The target is a Shedu anti-phage system SduA domain-containing protein from Micromonosporaceae.

Target sequence: MEKNLWVFGGTQLADRLGPRRISRGIELDLTLLRPDGTVHVVELKRAAVPLLTHQRGRWVPTNEVHRAVAQAMNYLVVLDEDRTRLAEQGIDVRRASAAVIIGHPQFEEEASENEVDAALRVYNSHLSRVEVVTYKQVVNRADRVLRLVE

Starting minibinder: QDEEEELREQFYSFLEMALIFAIAMANANDDDEELTDFADEVAEYYPEAEEMSASEIKKVMSKLAKTYGKLLKEVFEELEKRKERFEKKLSR

Folding the sequences together gives this model.
């Protein structure tokens, strides 16, 4: 499978873009053009990346998580800087969002899955247009969506 | 809004989640061929969804759900096997 998979709804833009970079200097693991015209990008990090560290009685994200979020924010900045060219190709990046898929609670030595979910929920509540999602959450969301179809 | 538009929105949500799942799990499993093939199939339906009838959406969603469910079960089973192997290495 090509790493620059392109998908869009309601138009044929993904076929015309092919396996090409959306913006100069970045490569995205997955780019989705949603039916409402917004772009959603997904960045994949390793499942074994540590998610939480304990500081002053609180579970907080690790530096690895912070860096992954900063990278996702930079992708959104690059897309926004290129918005005129992308708009000429029918791609609206004004409200682009990103998901960073990183880590899995099974690799957390001390924090429970509930503690991981709670800490990331708090962290995500302070982010705009970027969300941190664990590989466990991807599986759980996939399971929920499948149950709605069945 | 009519029922067909609601179904199409549900189909887009289903396709997006299926695609994210397949790509993420393929990447985590050395670009597993089965997950990659499923991602490719899902991606082909995404641009077609706007022009599909409710009957076509239901048929395709049902077809994809079978493969999706098989793959999801395999992912759950593989995660459980990895957890058990780690625990056995720590115990006697």

Every structure and binding outcome here comes from computation rather than experiment.

## Design 1

Problem: Binder E16 forms a salt bridge with target R34, while Y68 contacts target A142 and L146, and F76 contacts target V139 and D143. Is combining E16D, Y68K and F76Y a predicted gain or loss?

Solution: Seemingly a large loss, so the starting binder remains the incumbent. The variant cannot be placed reliably on the target, leaving no contacts to explain why.

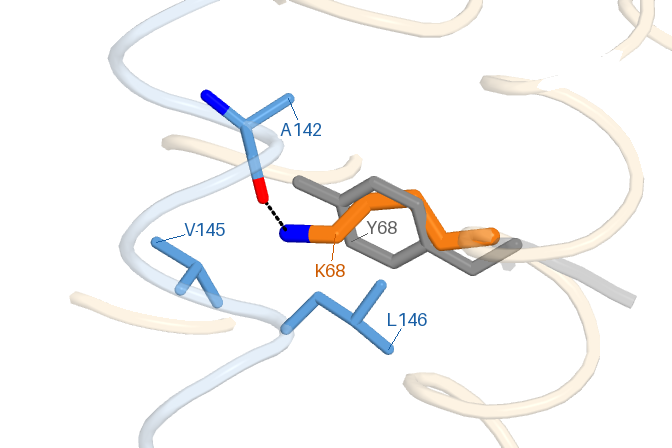
Y68K beside target A142, V145 and L146, with the old side chain gray, the new one orange and target residues blue. Here and below, any dashes link polar atoms that lie close in one sampled model; the text goes by what most predictions agree on, which may be fewer bonds.

## Design 2

Problem: Binder I20 rests against target L32 and V42, and I23 against target L30. Do I20N and I23E sacrifice predicted binding strength?

Solution: Yes, severely. No dependable binding arrangement emerges. Polar side chains probably suit this hydrophobic strand surface poorly, since burying them means giving up water.

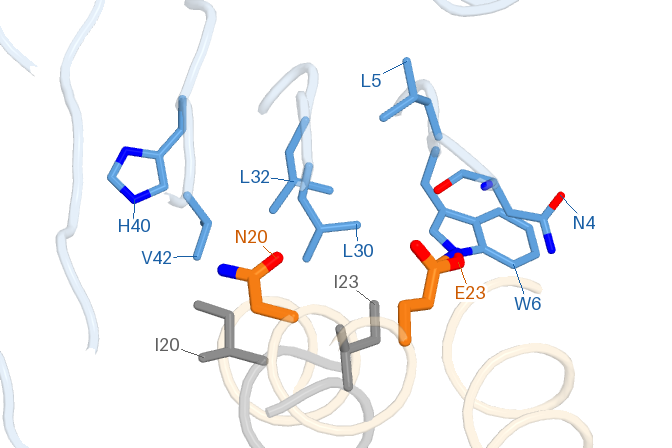
I20N and I23E near target L30, L32 and V42.

## Design 3

Problem: Binder E50 has no stable contact, and M61 touches target V149. Would E50L with M61Y strengthen the modelled grip?

Solution: No, the predicted grip weakens greatly. L50 reaches target P35 and Y61 covers target V145 and V149, but the binder shifts, losing contacts with target F8, L30 and L44. The added packing may come at the strands' expense.

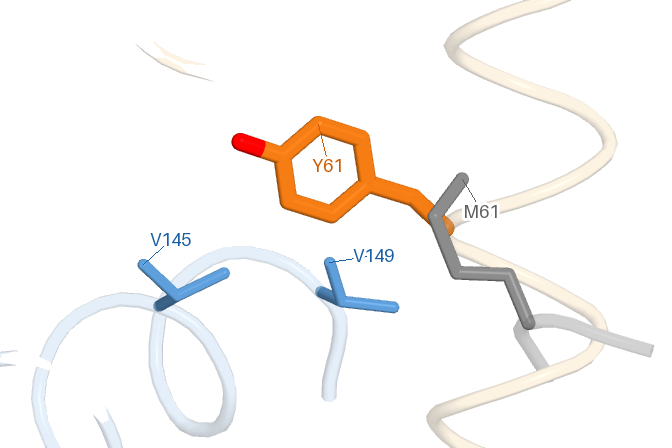
M61Y beside target V145 and V149.

## Design 4

Problem: Binder E51 has no lasting contact. Y68 lies against target A142 and L146 and hydrogen-bonds to the A142 backbone. Is the E51K, Y68L variant expected to bind better or worse than the incumbent?

Solution: Better; predicted binding improves, and both edits enter the incumbent. K51 stays unengaged and L68 only grazes the old partners, but binder F21 gains target V138 and binder L72 gains target L146. The smaller leucine may let its neighbours settle, although neither edit is tested alone.

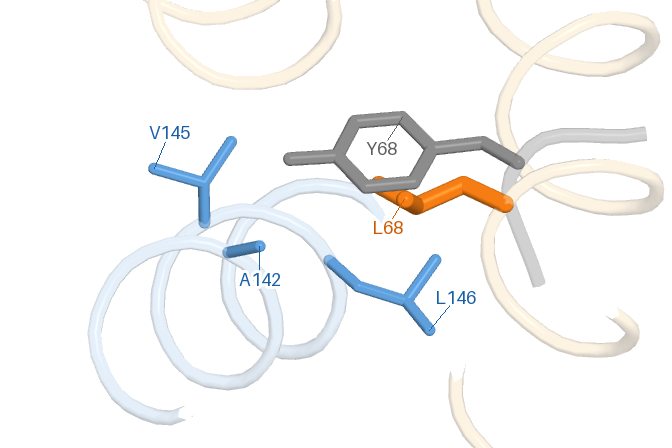
Y68L beside target A142, V145 and L146.

## Design 5

Problem: Binder M17 contacts target V138, R141, A142 and V145, Y46 skims target L32 through P35, and F86 is unengaged. Would M17Q, Y46D and F86V make the binder better?

Solution: Probably not; predicted binding looks unchanged, and the incumbent stays. Q17 keeps only target V145, D46 brushes target N4 and W6, and V86 stays unengaged. The shifted binder finds contacts with target W6 and L148, which may compensate.

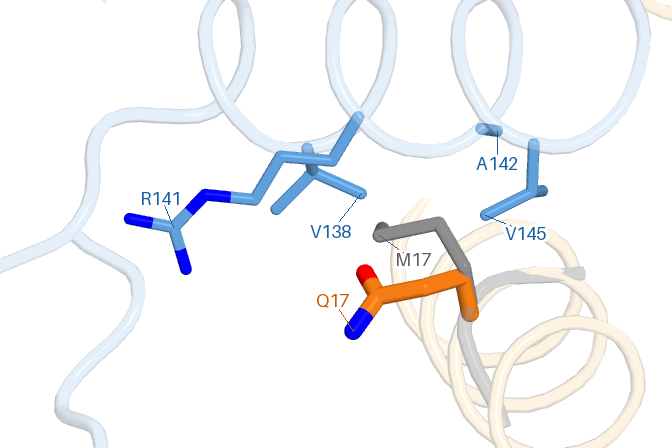
M17Q among target V138, R141, A142 and V145.

## Design 6

Problem: Binder F21 covers target V138, V139 and A142, while A26 and F86 lack stable contacts. Before I order F21L, A26G and F86L together, are they predicted to hurt binding?

Solution: Yes, modelled binding suffers badly. L21 loses target A142, and a shift takes binder F14 off target V145 and V149. G26 and L86 remain unengaged. Losing the ring may loosen packing, and glycine may destabilize the first helix.

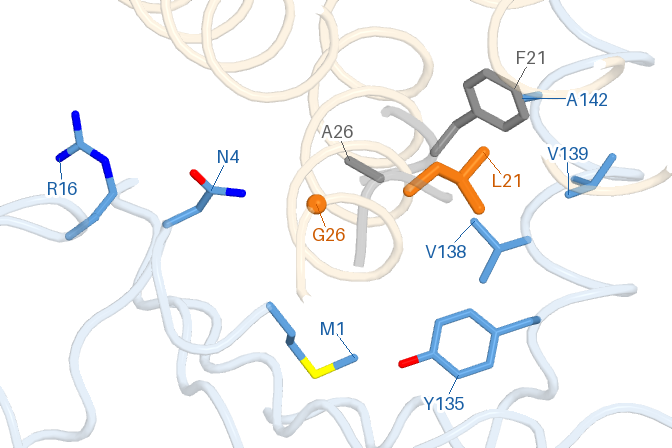
F21L and A26G with target Y135, V138, V139 and A142.

## Design 7

Problem: Binder L72 sits against target V139, A142, D143 and L146, and L79 grazes target H104 and Q106. Is L72Y with L79Y a computed gain or loss?

Solution: Seemingly a heavy loss. Y72 moves to target K136 and V139 and hydrogen-bonds to H104, while Y79 meets target F107. Contacts with target L30, V145 and V149 disappear. Tyrosine may be too bulky for the original seat of position 72.

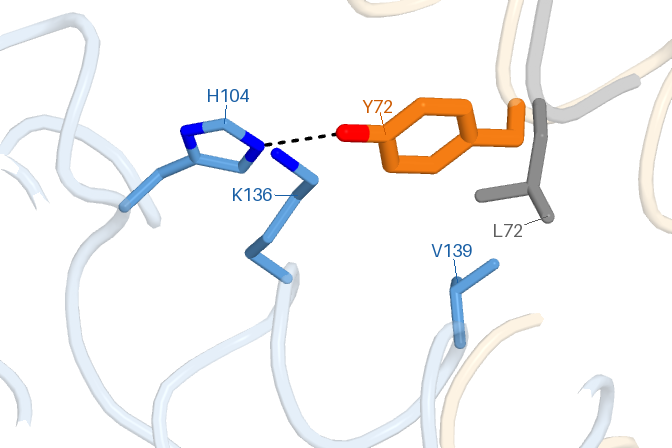
L72Y near target H104, K136 and V139, with the old binder overlaid on the new pose.

## Design 8

Problem: Binder M17 lies among target V138, R141, A142 and V145, while D31, in a binder loop, has no regular partner. Do M17F and D31S sacrifice predicted strength?

Solution: Yes, computed strength falls. F17 keeps the same partners and S31 gains none, so the contacts offer little explanation. A rigid ring may fit less comfortably than flexible methionine.

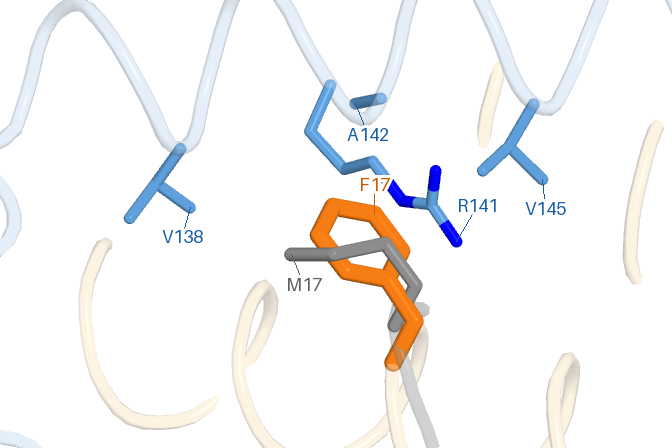
M17F among target V138, R141, A142 and V145.

## Design 9

Problem: Binder A39 is unengaged, and R82 just reaches target Q106. Would A39G and R82Q strengthen the modelled grip?

Solution: No, predicted binding stays roughly where it is, and neither edit is kept. G39 gains no partner and Q82 only brushes target Q106 and F107, suggesting that both are peripheral in this arrangement.

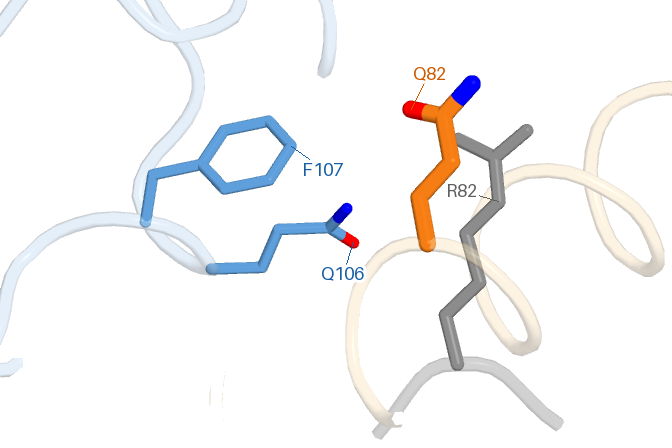
R82Q beside target Q106 and F107.

## Design 10

Problem: Binder M17 touches target V138, R141, A142 and V145, and I20 touches target V42. Is the M17Q, I20M variant expected to bind better or worse?

Solution: Neither; the prediction is about the same, and the incumbent stands. Q17 retains target R141 and V145, and M20 retains target V42. Methionine plausibly preserves the hydrophobic character that position 20 offers the strands.

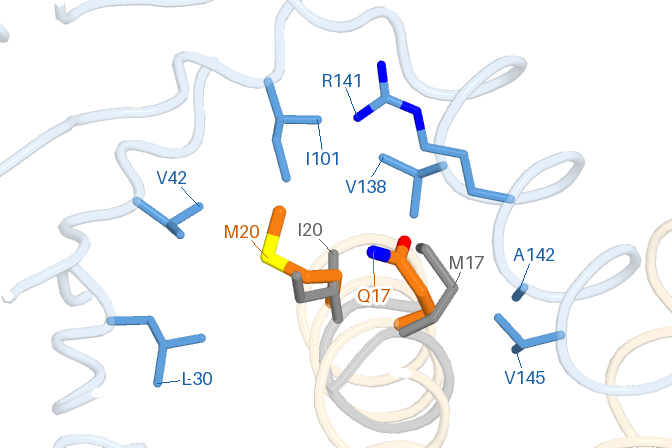
M17Q and I20M with target V42, V138, R141 and V145.

## Design 11

Problem: Binder E16 touches target L32 and pairs with R34, while binder A24 sits against target Y135. Would E16D and A24G make the binder better?

Solution: Probably not; the prediction looks far worse. D16 keeps both partners, salt bridge included, but G24 hardly reaches target Y135 and the binder shifts. Shorter reach could matter, as could the lower helix propensity of both new residues.

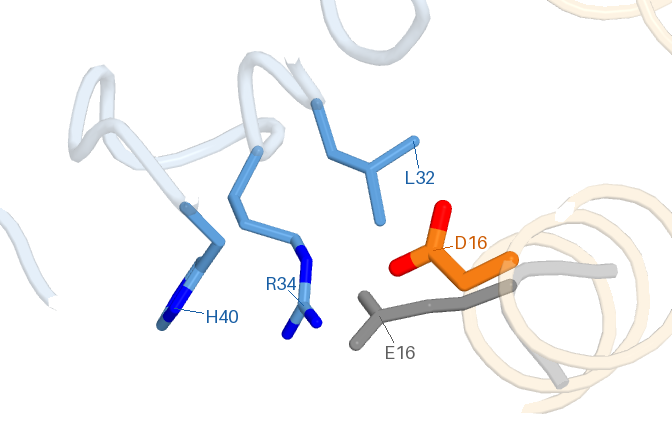
E16D beside target L32, R34 and H40.

## Design 12

Problem: Binder A24 contacts target Y135, G69 skims target L146, and L79 skims target H104 and Q106. Before A24W, G69F and L79N go on the order sheet, does the combination hurt predicted binding?

Solution: Yes, greatly. The binder docks differently, with W24 on target L28 and L44, F69 on target V139, A142 and D143, and N79 unengaged. Large rings probably cannot fit where such small residues face the target.

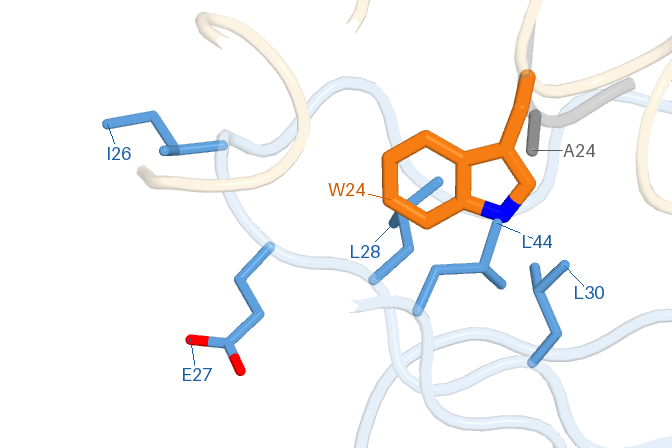
A24W near target L28, L30 and L44, with the old binder overlaid on the new pose.

## Design 13

Problem: Binder T36 has no stable partner, L72 contacts target V139, A142, D143 and L146, and L79 grazes target H104 and Q106. Are T36Q, L72I and L79F together a predicted gain or loss?

Solution: Seemingly a gain, and all three join the incumbent. Q36 stays unengaged and I72 keeps target A142 and D143. F79 nestles against target A47, H104 and Q106, with a backbone hydrogen bond to Q106. As the binder shifts, its N27 hydrogen-bonds to target Y135, and its R82 and F86 reach target F107 and Q106, respectively. The phenyl ring plausibly extends the interface, though its share is not isolated.

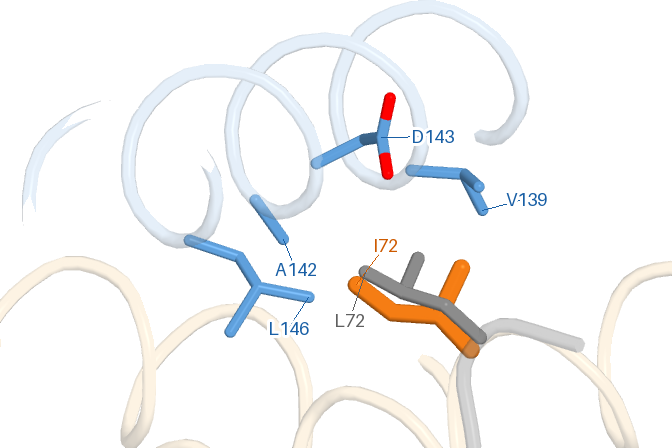
L72I beside target V139, A142, D143 and L146.

## Design 14

Problem: Binder I23 brushes target L5 and L44, while N27 touches target L44 and hydrogen-bonds to Y135. Do I23A and N27Y sacrifice modelled strength?

Solution: No, predicted strength is preserved, though the incumbent stays. A23 meets target W6 and L30, and Y27 lies against target L44 and K45. This packing may offset the missing hydrogen bond.

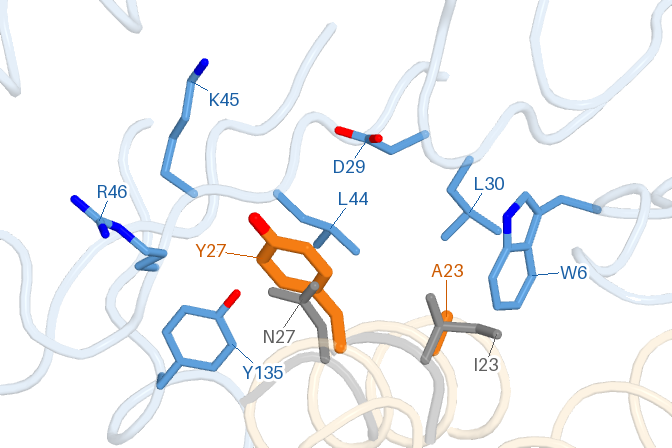
I23A and N27Y with target W6, L30, L44, K45 and Y135.

## Design 15

Problem: Binder F14 covers target V145 and V149, L68 skims target A142 and L146, and F86 contacts target Q106 and F107. Would F14D, L68F and F86S strengthen the computed grip?

Solution: No, the predicted grip weakens. F68 rests on target A142, but D14 keeps only target V145 and S86 disengages. Trading rings for small polar groups probably costs useful packing.

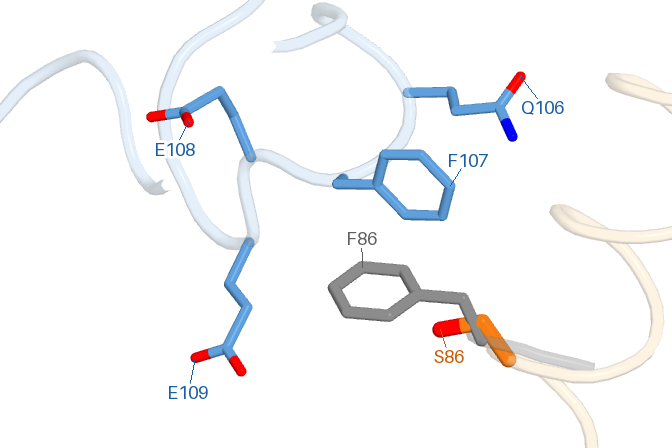
F86S near target Q106, F107, E108 and E109.

## Design 16

Problem: Binder M17 now contacts target R141, A142 and V145, and I23 grazes target L5 and L44. Is the M17T, I23V variant expected to bind better or worse?

Solution: Neither; predicted binding is similar, and the edits are not kept. T17 holds the same partners, and V23 brushes target L28 and L44. Both positions appear to tolerate smaller side chains.

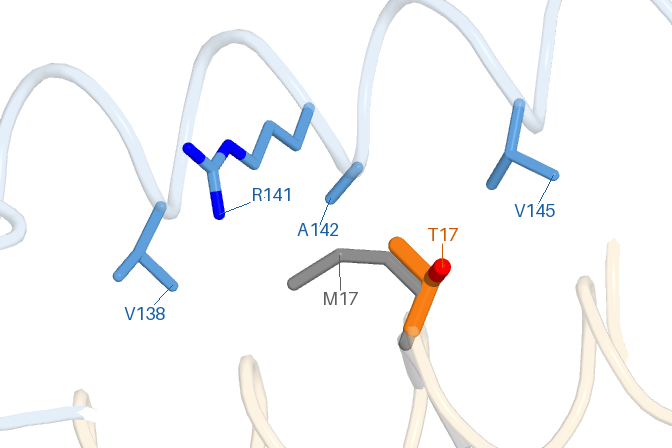
M17T among target V138, R141, A142 and V145.

## Design 17

Problem: Binder E16 pairs with target R34, F79 contacts target A47, H104 and Q106, and R82 touches target F107. Would E16K, F79R and R82Q make the binder better?

Solution: Probably not; predicted binding looks far worse. K16 touches target L32 and H40 without the salt bridge, R79 approaches the likewise positive target K136, and Q82 disengages. Repulsion and lost aromatic packing probably outweigh a new bridge from binder E9 to target R34.

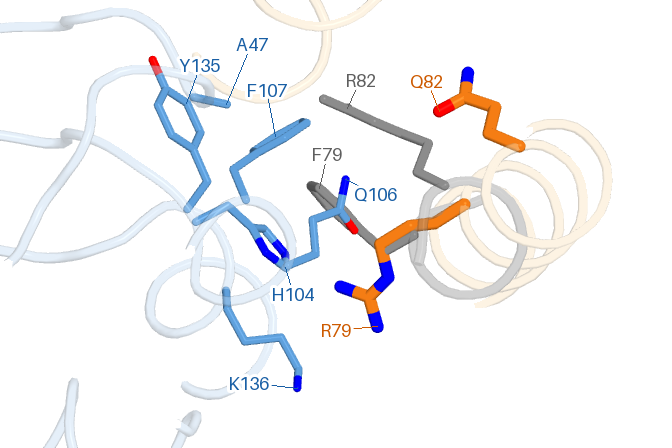
F79R and R82Q near target H104, Q106, F107 and K136.

## What the predictions favor

The best overall is design 13, which carries T36Q, E51K, Y68L, L72I and L79F relative to the start.

Final sequence: QDEEEELREQFYSFLEMALIFAIAMANANDDDEELQDFADEVAEYYPEAEKMSASEIKKVMSKLAKTLGKLIKEVFEEFEKRKERFEKKLSR

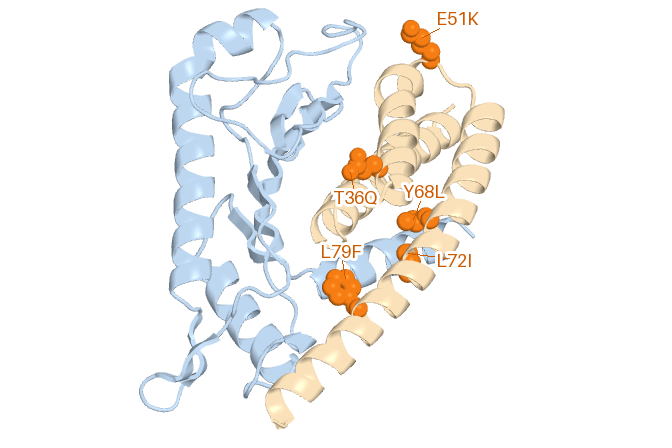
The final complex, with the target pale blue, the binder pale orange and side chains that differ from the start as orange spheres.

The predictions favor a hydrophobic face on the binder's first helix. F14, F21 and M25 cover the target helix from Y135 to V149, while L19 and I20 cover the target strands around L30, L32 and V42. Alanine suits binder position 24 against target Y135, and glutamate at 16 complements target R34. Binder position 17 also accepts glutamine or threonine, and 23 accepts alanine or valine.

On the binder's third helix, they favor medium aliphatic side chains at 68 and 72, near target A142, and phenylalanines at 79 and 86, around target Q106.

Changes to avoid in the binder include polar residues at 14 and 20, positive charge at 16 or 79, glycine in the first helix, losing the ring at 21, and bulky rings at 17, 24, 61, 69 or 72. Every design combines edits, so these preferences for single positions remain inferences.